Designing a minibinder for a Vibrio viridaestus DUF2867 protein

The target is a DUF2867 domain-containing protein from Vibrio viridaestus.

Target sequence: MPMSCGLESEKRYGHYVDSFEVVVSRELSAKLVYYAIFAYLPKSIQLALVVRNKLVSLFGFRPSLTVLSVPVEDLSAGTQCGDLIFYRVDDDEVICATNERHLDIWLSVQRVGNQMYAVTTLVNTHSWLGRLYLMVIRPLHKLVARQAILSALNHQRL

Starting binder sequence: LPISLDELIEAAEARGIPLLIQRYNLRDGRRYYFYLPNGVKVLVVADRDGYMVYVEIDDDDFDGRTPEEVVEEVERRRRRRAQ

Here is the predicted structure of the unmutated complex.
């Protein structure tokens, strides 16, 4: 997590943090970087997330699918897409989050250089079920996040 | 010849080469995975002072090279795979 990341104040006891750094091919805003990664998730990742959500819902979890359906020009602070709420959207940082009974998930895309961005995921757990879920899904989240960013790189959106 | 990780990143930025960096902390330094378009992968191990101790490109040993040489080889492999 970058030292000046907007998520630092949102950390809670027992949290999980994962951060990827991305060098882009040209100067982009944090808003464009966020959109390039998360508005164009590969269909295989989308399907995997749908299957995951259906399976865990049988155990009382209500994770949301974070497929962005809003045009980039309409993305601003206060925007809500399903359970995903955007708290900050500007050229230097995008902060969004989902909140549910057992955990909350925060995501930040932050400019840390002219062509360098940090993509940070913060998960706070609120229960032992949330902690158990996090332990199981953590390796998968790393893989999915990496593949989502690599898809953006491979399709020259970054 | 000590080469800093920051010099490697700056060389990539100067050439407009996009990449994903994944870092892992070690007791005596850090391990960095650089993932580039078209499947090129670079592993860098750096000491506590940020100097590169070990470099691989696509599992091939590439130690002892300057940041520019590393970036040039990465660019060559990326272009070859795009064809």

All structures and binding effects described here are computed predictions, and none has been measured.

The first variant is E13V/L20M. In the starting binder, E13 on the first helix only grazes target V23, Q115 and M116, while L20 on the first strand packs against target F20, R146, I149 and L150. The predicted effect is positive, and the variant becomes the parent. V13 rests on target Q115, and M20 keeps all of leucine's partners, although binder I21 loses its packing on target E21 and binder Q22 its hydrogen bond to target R146. Flexible methionine may fit this largely hydrophobic patch better, or valine's new contact may be what helps.

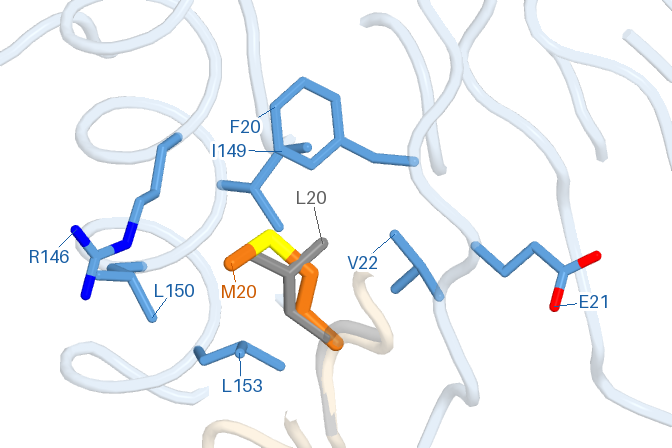
L20M beside target F20, R146, I149 and L150, with the old side chain in gray, the new one in orange and target residues in blue. Each close-up shows one of several predicted models, with close polar atoms joined by dashes; some don't hold up in repeat predictions, and the text doesn't count them.

I21T/Y35W changes two strands. Binder I21 makes a backbone hydrogen bond with target E21, and Y35, on the second strand, lies against target R146 and L150. This variant underperforms in silico by a wide margin. T21 keeps the backbone bond and packs on E21, and binder Q22 finds a hydrogen bond to target D18, but W35 has no stable contact and binder V13 leaves target Q115. The larger indole may not fit where tyrosine did, though threonine could share the blame.

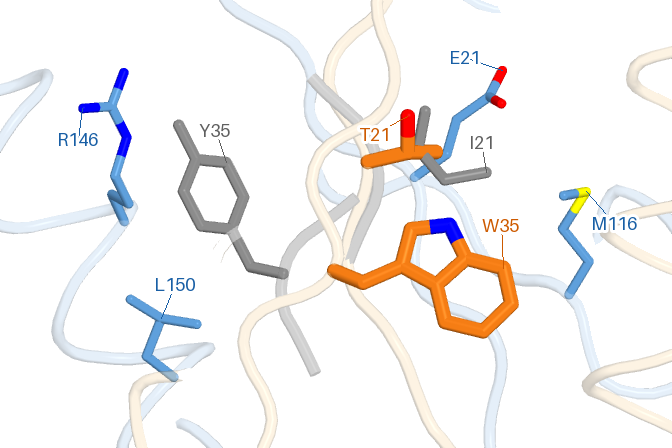
I21T and Y35W with target E21, R146 and L150.

In L19W/L36H, the binder loses a first-strand leucine that both packs on target V23 and bonds to its backbone, and a second-strand leucine that brushes target N154. The predicted effect is negative. W19 reproduces the old contacts, while H36 makes no lasting one. Binder I21 and R23 gain packing on target E21, but binder Y35 comes off target L150. A polar residue at 36 may unsettle its neighbor, and tryptophan's bulk reaches no new partner.

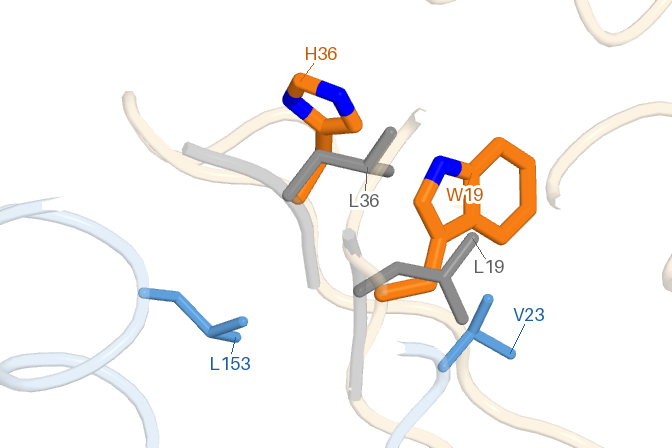
L19W and L36H near target V23 and L153.

P18I/I21Y replaces the binder's loop proline, which sits against target V24, S25 and L153, and the isoleucine paired with the backbone of target E21. It falls far below the parent in silico. No reliable bound arrangement emerges, so there are no new contacts to interpret. One possibility is that proline's rigid ring positions the start of the binding strand.

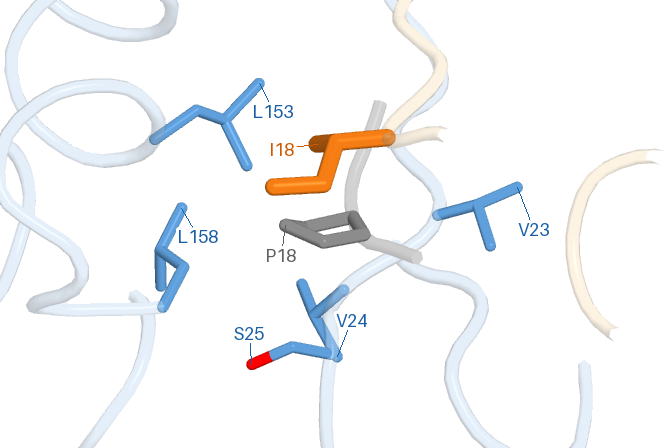
P18I with target V24, S25 and L153.

P18N/L36M replaces the same proline, along with the leucine at the fringe of target N154. The predicted effect is strongly negative. N18 stays on target V24 and hydrogen bonds to S25 and to the backbones of S25 and L158, but no longer packs on L153. M36 remains peripheral, binder R23 gains packing on target E21, and binder V13 loses target Q115. The added polar bonds apparently do not make up for proline's shape and nonpolar surface.

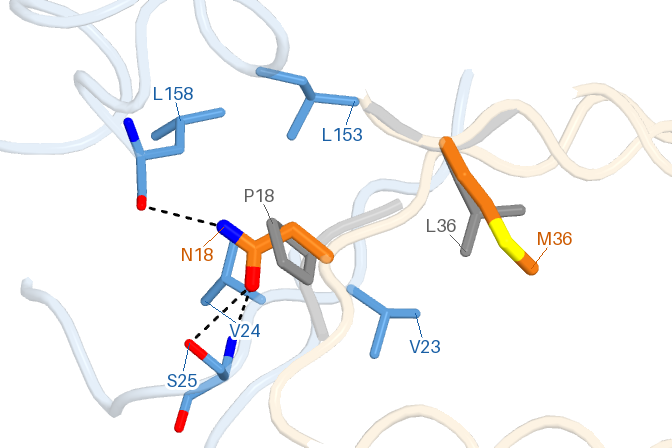
P18N and L36M near target V24, S25, L153 and L158.

M20I/P37A alters the binder methionine lying on target F20, R146, I149 and L150, and a second-strand proline that lightly touches target L153 and N154. The parent outperforms it in silico. I20 trades R146 for L153, and A37 has no persistent contact. Binder P18 also loses its packing on target V24 and S25, as does binder Y35 on L150. A branched residue at 20 or the missing proline could be shifting the binder's seat.

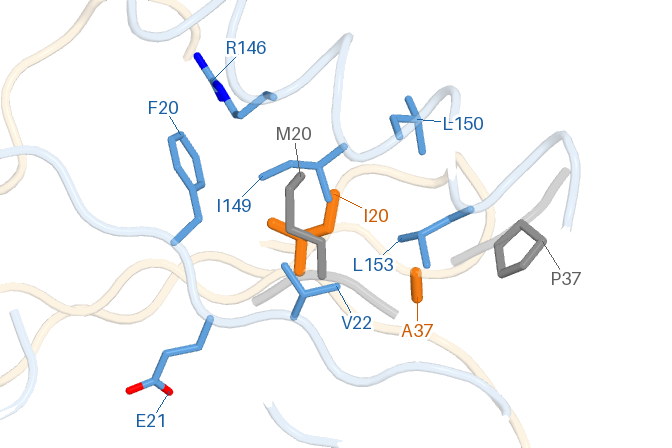
M20I and P37A with target F20, R146, I149, L150 and L153.

G16V/L19F changes a binder loop glycine that just reaches target S25, and the leucine that packs and pairs with target V23. The predicted effect is large and negative, and the model cannot place the binder with confidence. Glycine allows backbone angles that valine resists, so the loop may be strained, but the phenylalanine cannot be ruled out.

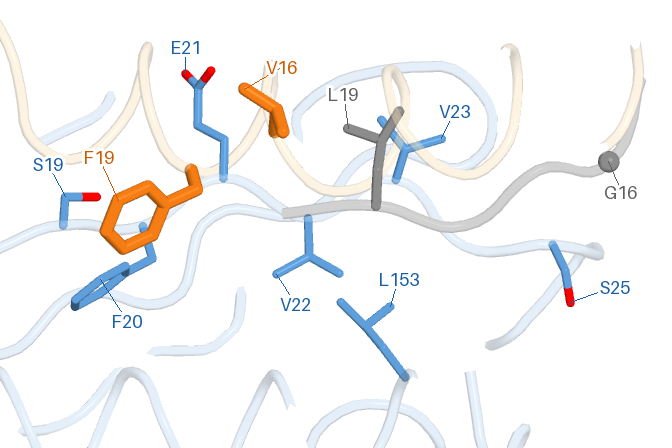
L19F and G16V laid onto the parent's pose, near target V23, S25 and L153.

L19A/Q22E makes two changes on the binder's first strand, where L19 packs and pairs with target V23 and Q22 leans on target F20. It outperforms the parent in silico and takes its place. A19 gives up the packing but keeps the backbone bond. E22 stays on F20 and adds a salt bridge to target R146, while binder Y35 gains a hydrogen bond to that arginine and binder I21 packs on target E21 again. Charge pairing is a plausible source of the gain, though alanine may also let the strands settle together.

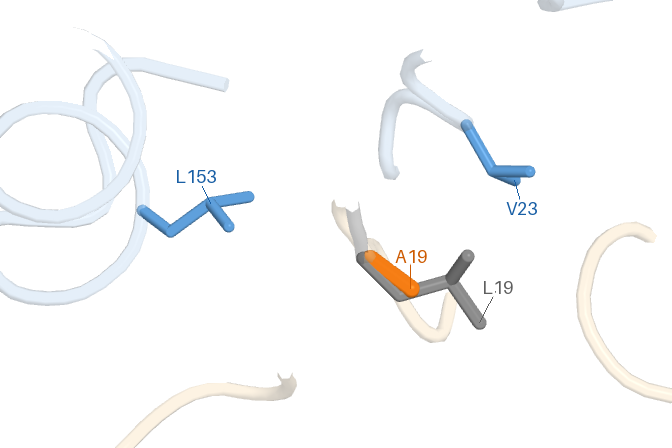
L19A with target V23 and L153.

G16S/R23Q involves two binder residues with only glancing contacts, G16 to target S25 and R23 to target E21. The variant underperforms severely in silico, yielding no dependable pose. Such faint contacts do not explain this. The loop may need glycine, or the arginine's charge may matter near the glutamate, with which it forms a salt bridge in the starting design.

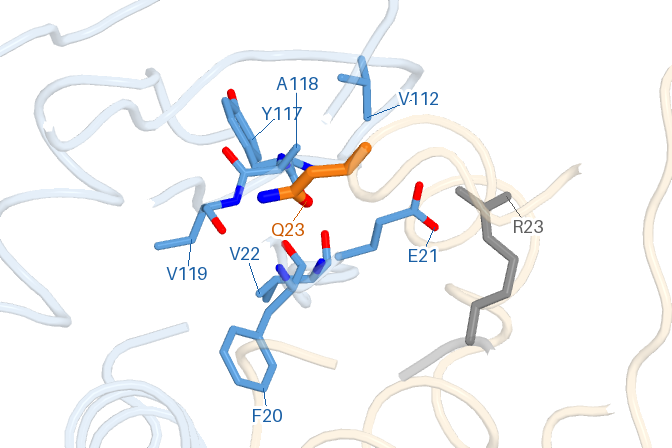
R23Q laid onto the parent's pose, near target F20, E21 and V22.

Before the mutations A19V/P37K, binder A19 meets target V23 through its backbone alone, and P37 skims target L153 and N154. The predicted effect is sharply negative. V19 adds packing on V23, K37 only brushes L153, N154 and Q156, and binder Y35 loses its hydrogen bond to target R146. These modest changes hardly account for so large a drop, which may reflect crowding at 19 or lost rigidity at 37.

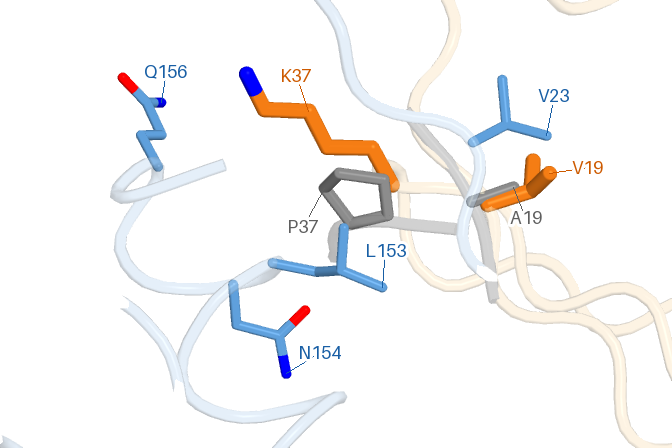
A19V and P37K with target V23, L153, N154 and Q156.

A12L/G64P changes a residue in the binder's first helix and one in a loop, neither in steady contact with the target. The predicted effect is positive, and this becomes the parent. The new residues make no steady contact either, so the interface offers no explanation. Leucine might improve the binder's internal packing, or proline might stiffen its loop.

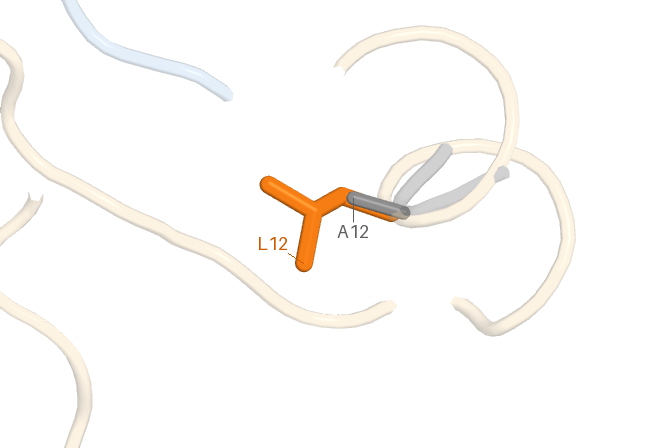
A12L, with no target residue close enough to be drawn.

I17V/A19K shortens a binder loop residue that grazes target V23 and lengthens the alanine bonded to that valine's backbone. In silico, it underperforms heavily. V17 still grazes V23, K19 packs on it, and binder R23 packs on target E21. However, binder I9, V13 and P18 lose their packing on target M116, Q115 and V24, respectively. The long lysine may displace the first helix, or the shorter valine may support it less well.

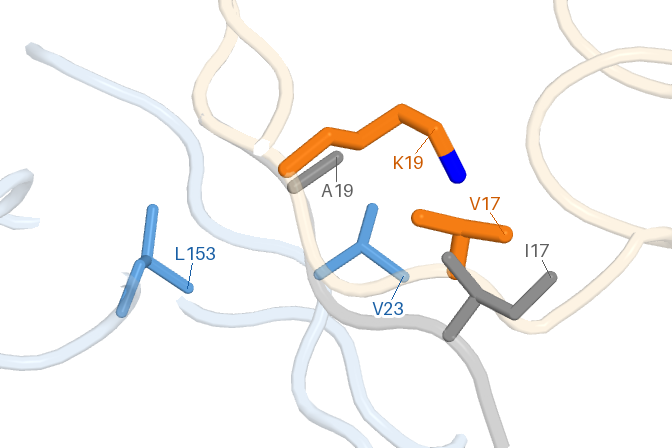
A19K and I17V near target V23 and L153.

R30Y/R81K changes arginines on the binder's second strand and second helix, both without lasting target contact. The predicted effect is about neutral, and the parent stays. Y30 and K81 also remain off the interface, which probably explains the tolerance.

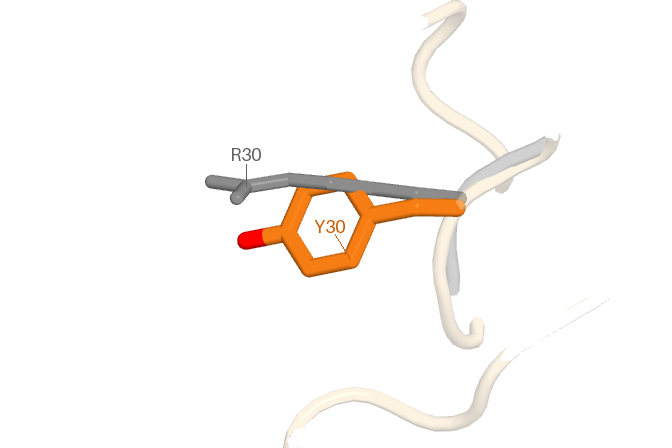
R30Y, with no target residue within drawing range.

A19R/G39Y puts large side chains in place of the binder alanine paired with target V23 and a third-strand glycine that barely reaches target N154. The variant underperforms in silico. R19 packs on V23, and Y39 packs on N154 and makes a backbone hydrogen bond to it, but binder I9 and V13 lose target M116 and Q115. As in the lysine variant, local gains seem to come at the expense of the helix.

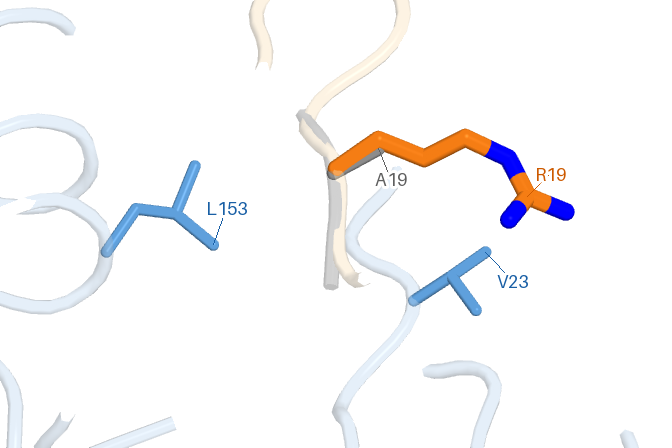
A19R with target V23 and L153.

In P18E/A19Y, the outgoing binder proline packs on target V24, S25, L153 and L158, and the alanine bonds to the backbone of target V23. The predicted effect is negative and large. E18 hydrogen bonds to the side chain and backbone of S25 and keeps its packing except on L158, while Y19 packs on V23. The helix contacts of binder I9 and V13 vanish again. Both the lost proline and the bulk at 19 are plausible causes.

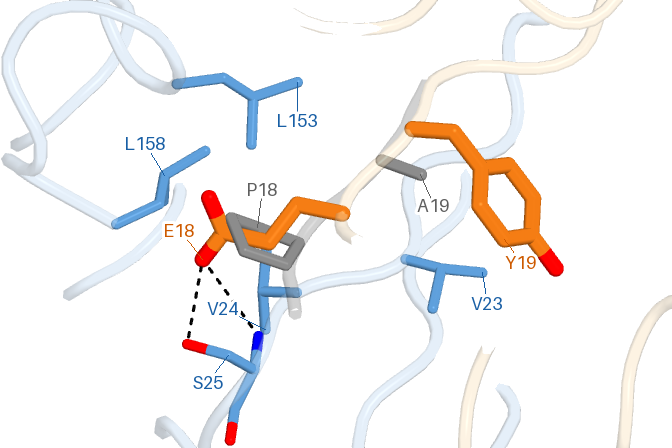
P18E and A19Y with target V23, V24, S25, L153 and L158.

The best design carries A12L/E13V/L19A/L20M/Q22E/G64P. It far outperforms the starting binder in silico, and its interface is predicted with confidence.

Final binder sequence: LPISLDELIEALVARGIPAMIERYNLRDGRRYYFYLPNGVKVLVVADRDGYMVYVEIDDDDFDPRTPEEVVEEVERRRRRRAQ

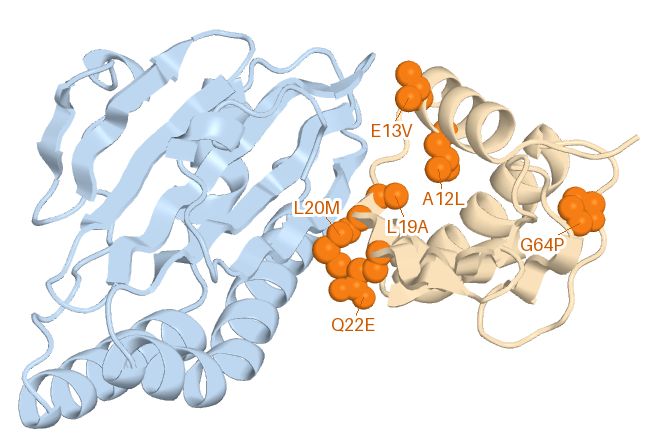
The final complex, with the target in pale blue, the binder in pale orange and the side chains that differ from the start as orange spheres.

The predictions favor a binder strand that pairs with the target's backbone at E21 and V23, through binder positions 21 and 19. Along it, they favor a flexible hydrophobic residue such as methionine at 20, against target F20, R146, I149 and L150, and a glutamate at 22 to meet R146. Proline suits binder position 18, against target V24, S25, L153 and L158. Around this core, binder I9 and V13 give nonpolar contact with target M116 and Q115, Y35 covers target L150, and N38 makes a backbone hydrogen bond to target N154.

Position 19 appears best kept small, since the backbone bond needs no large side chain, and lysine, arginine and tyrosine there each coincide with lost helix contacts. The predictions also discourage replacing binder G16, P18, I21 or P37, or enlarging Y35, and new hydrogen bonds do not rescue variants that lose packing. Because every variant combines two mutations, these preferences for individual positions remain inferences.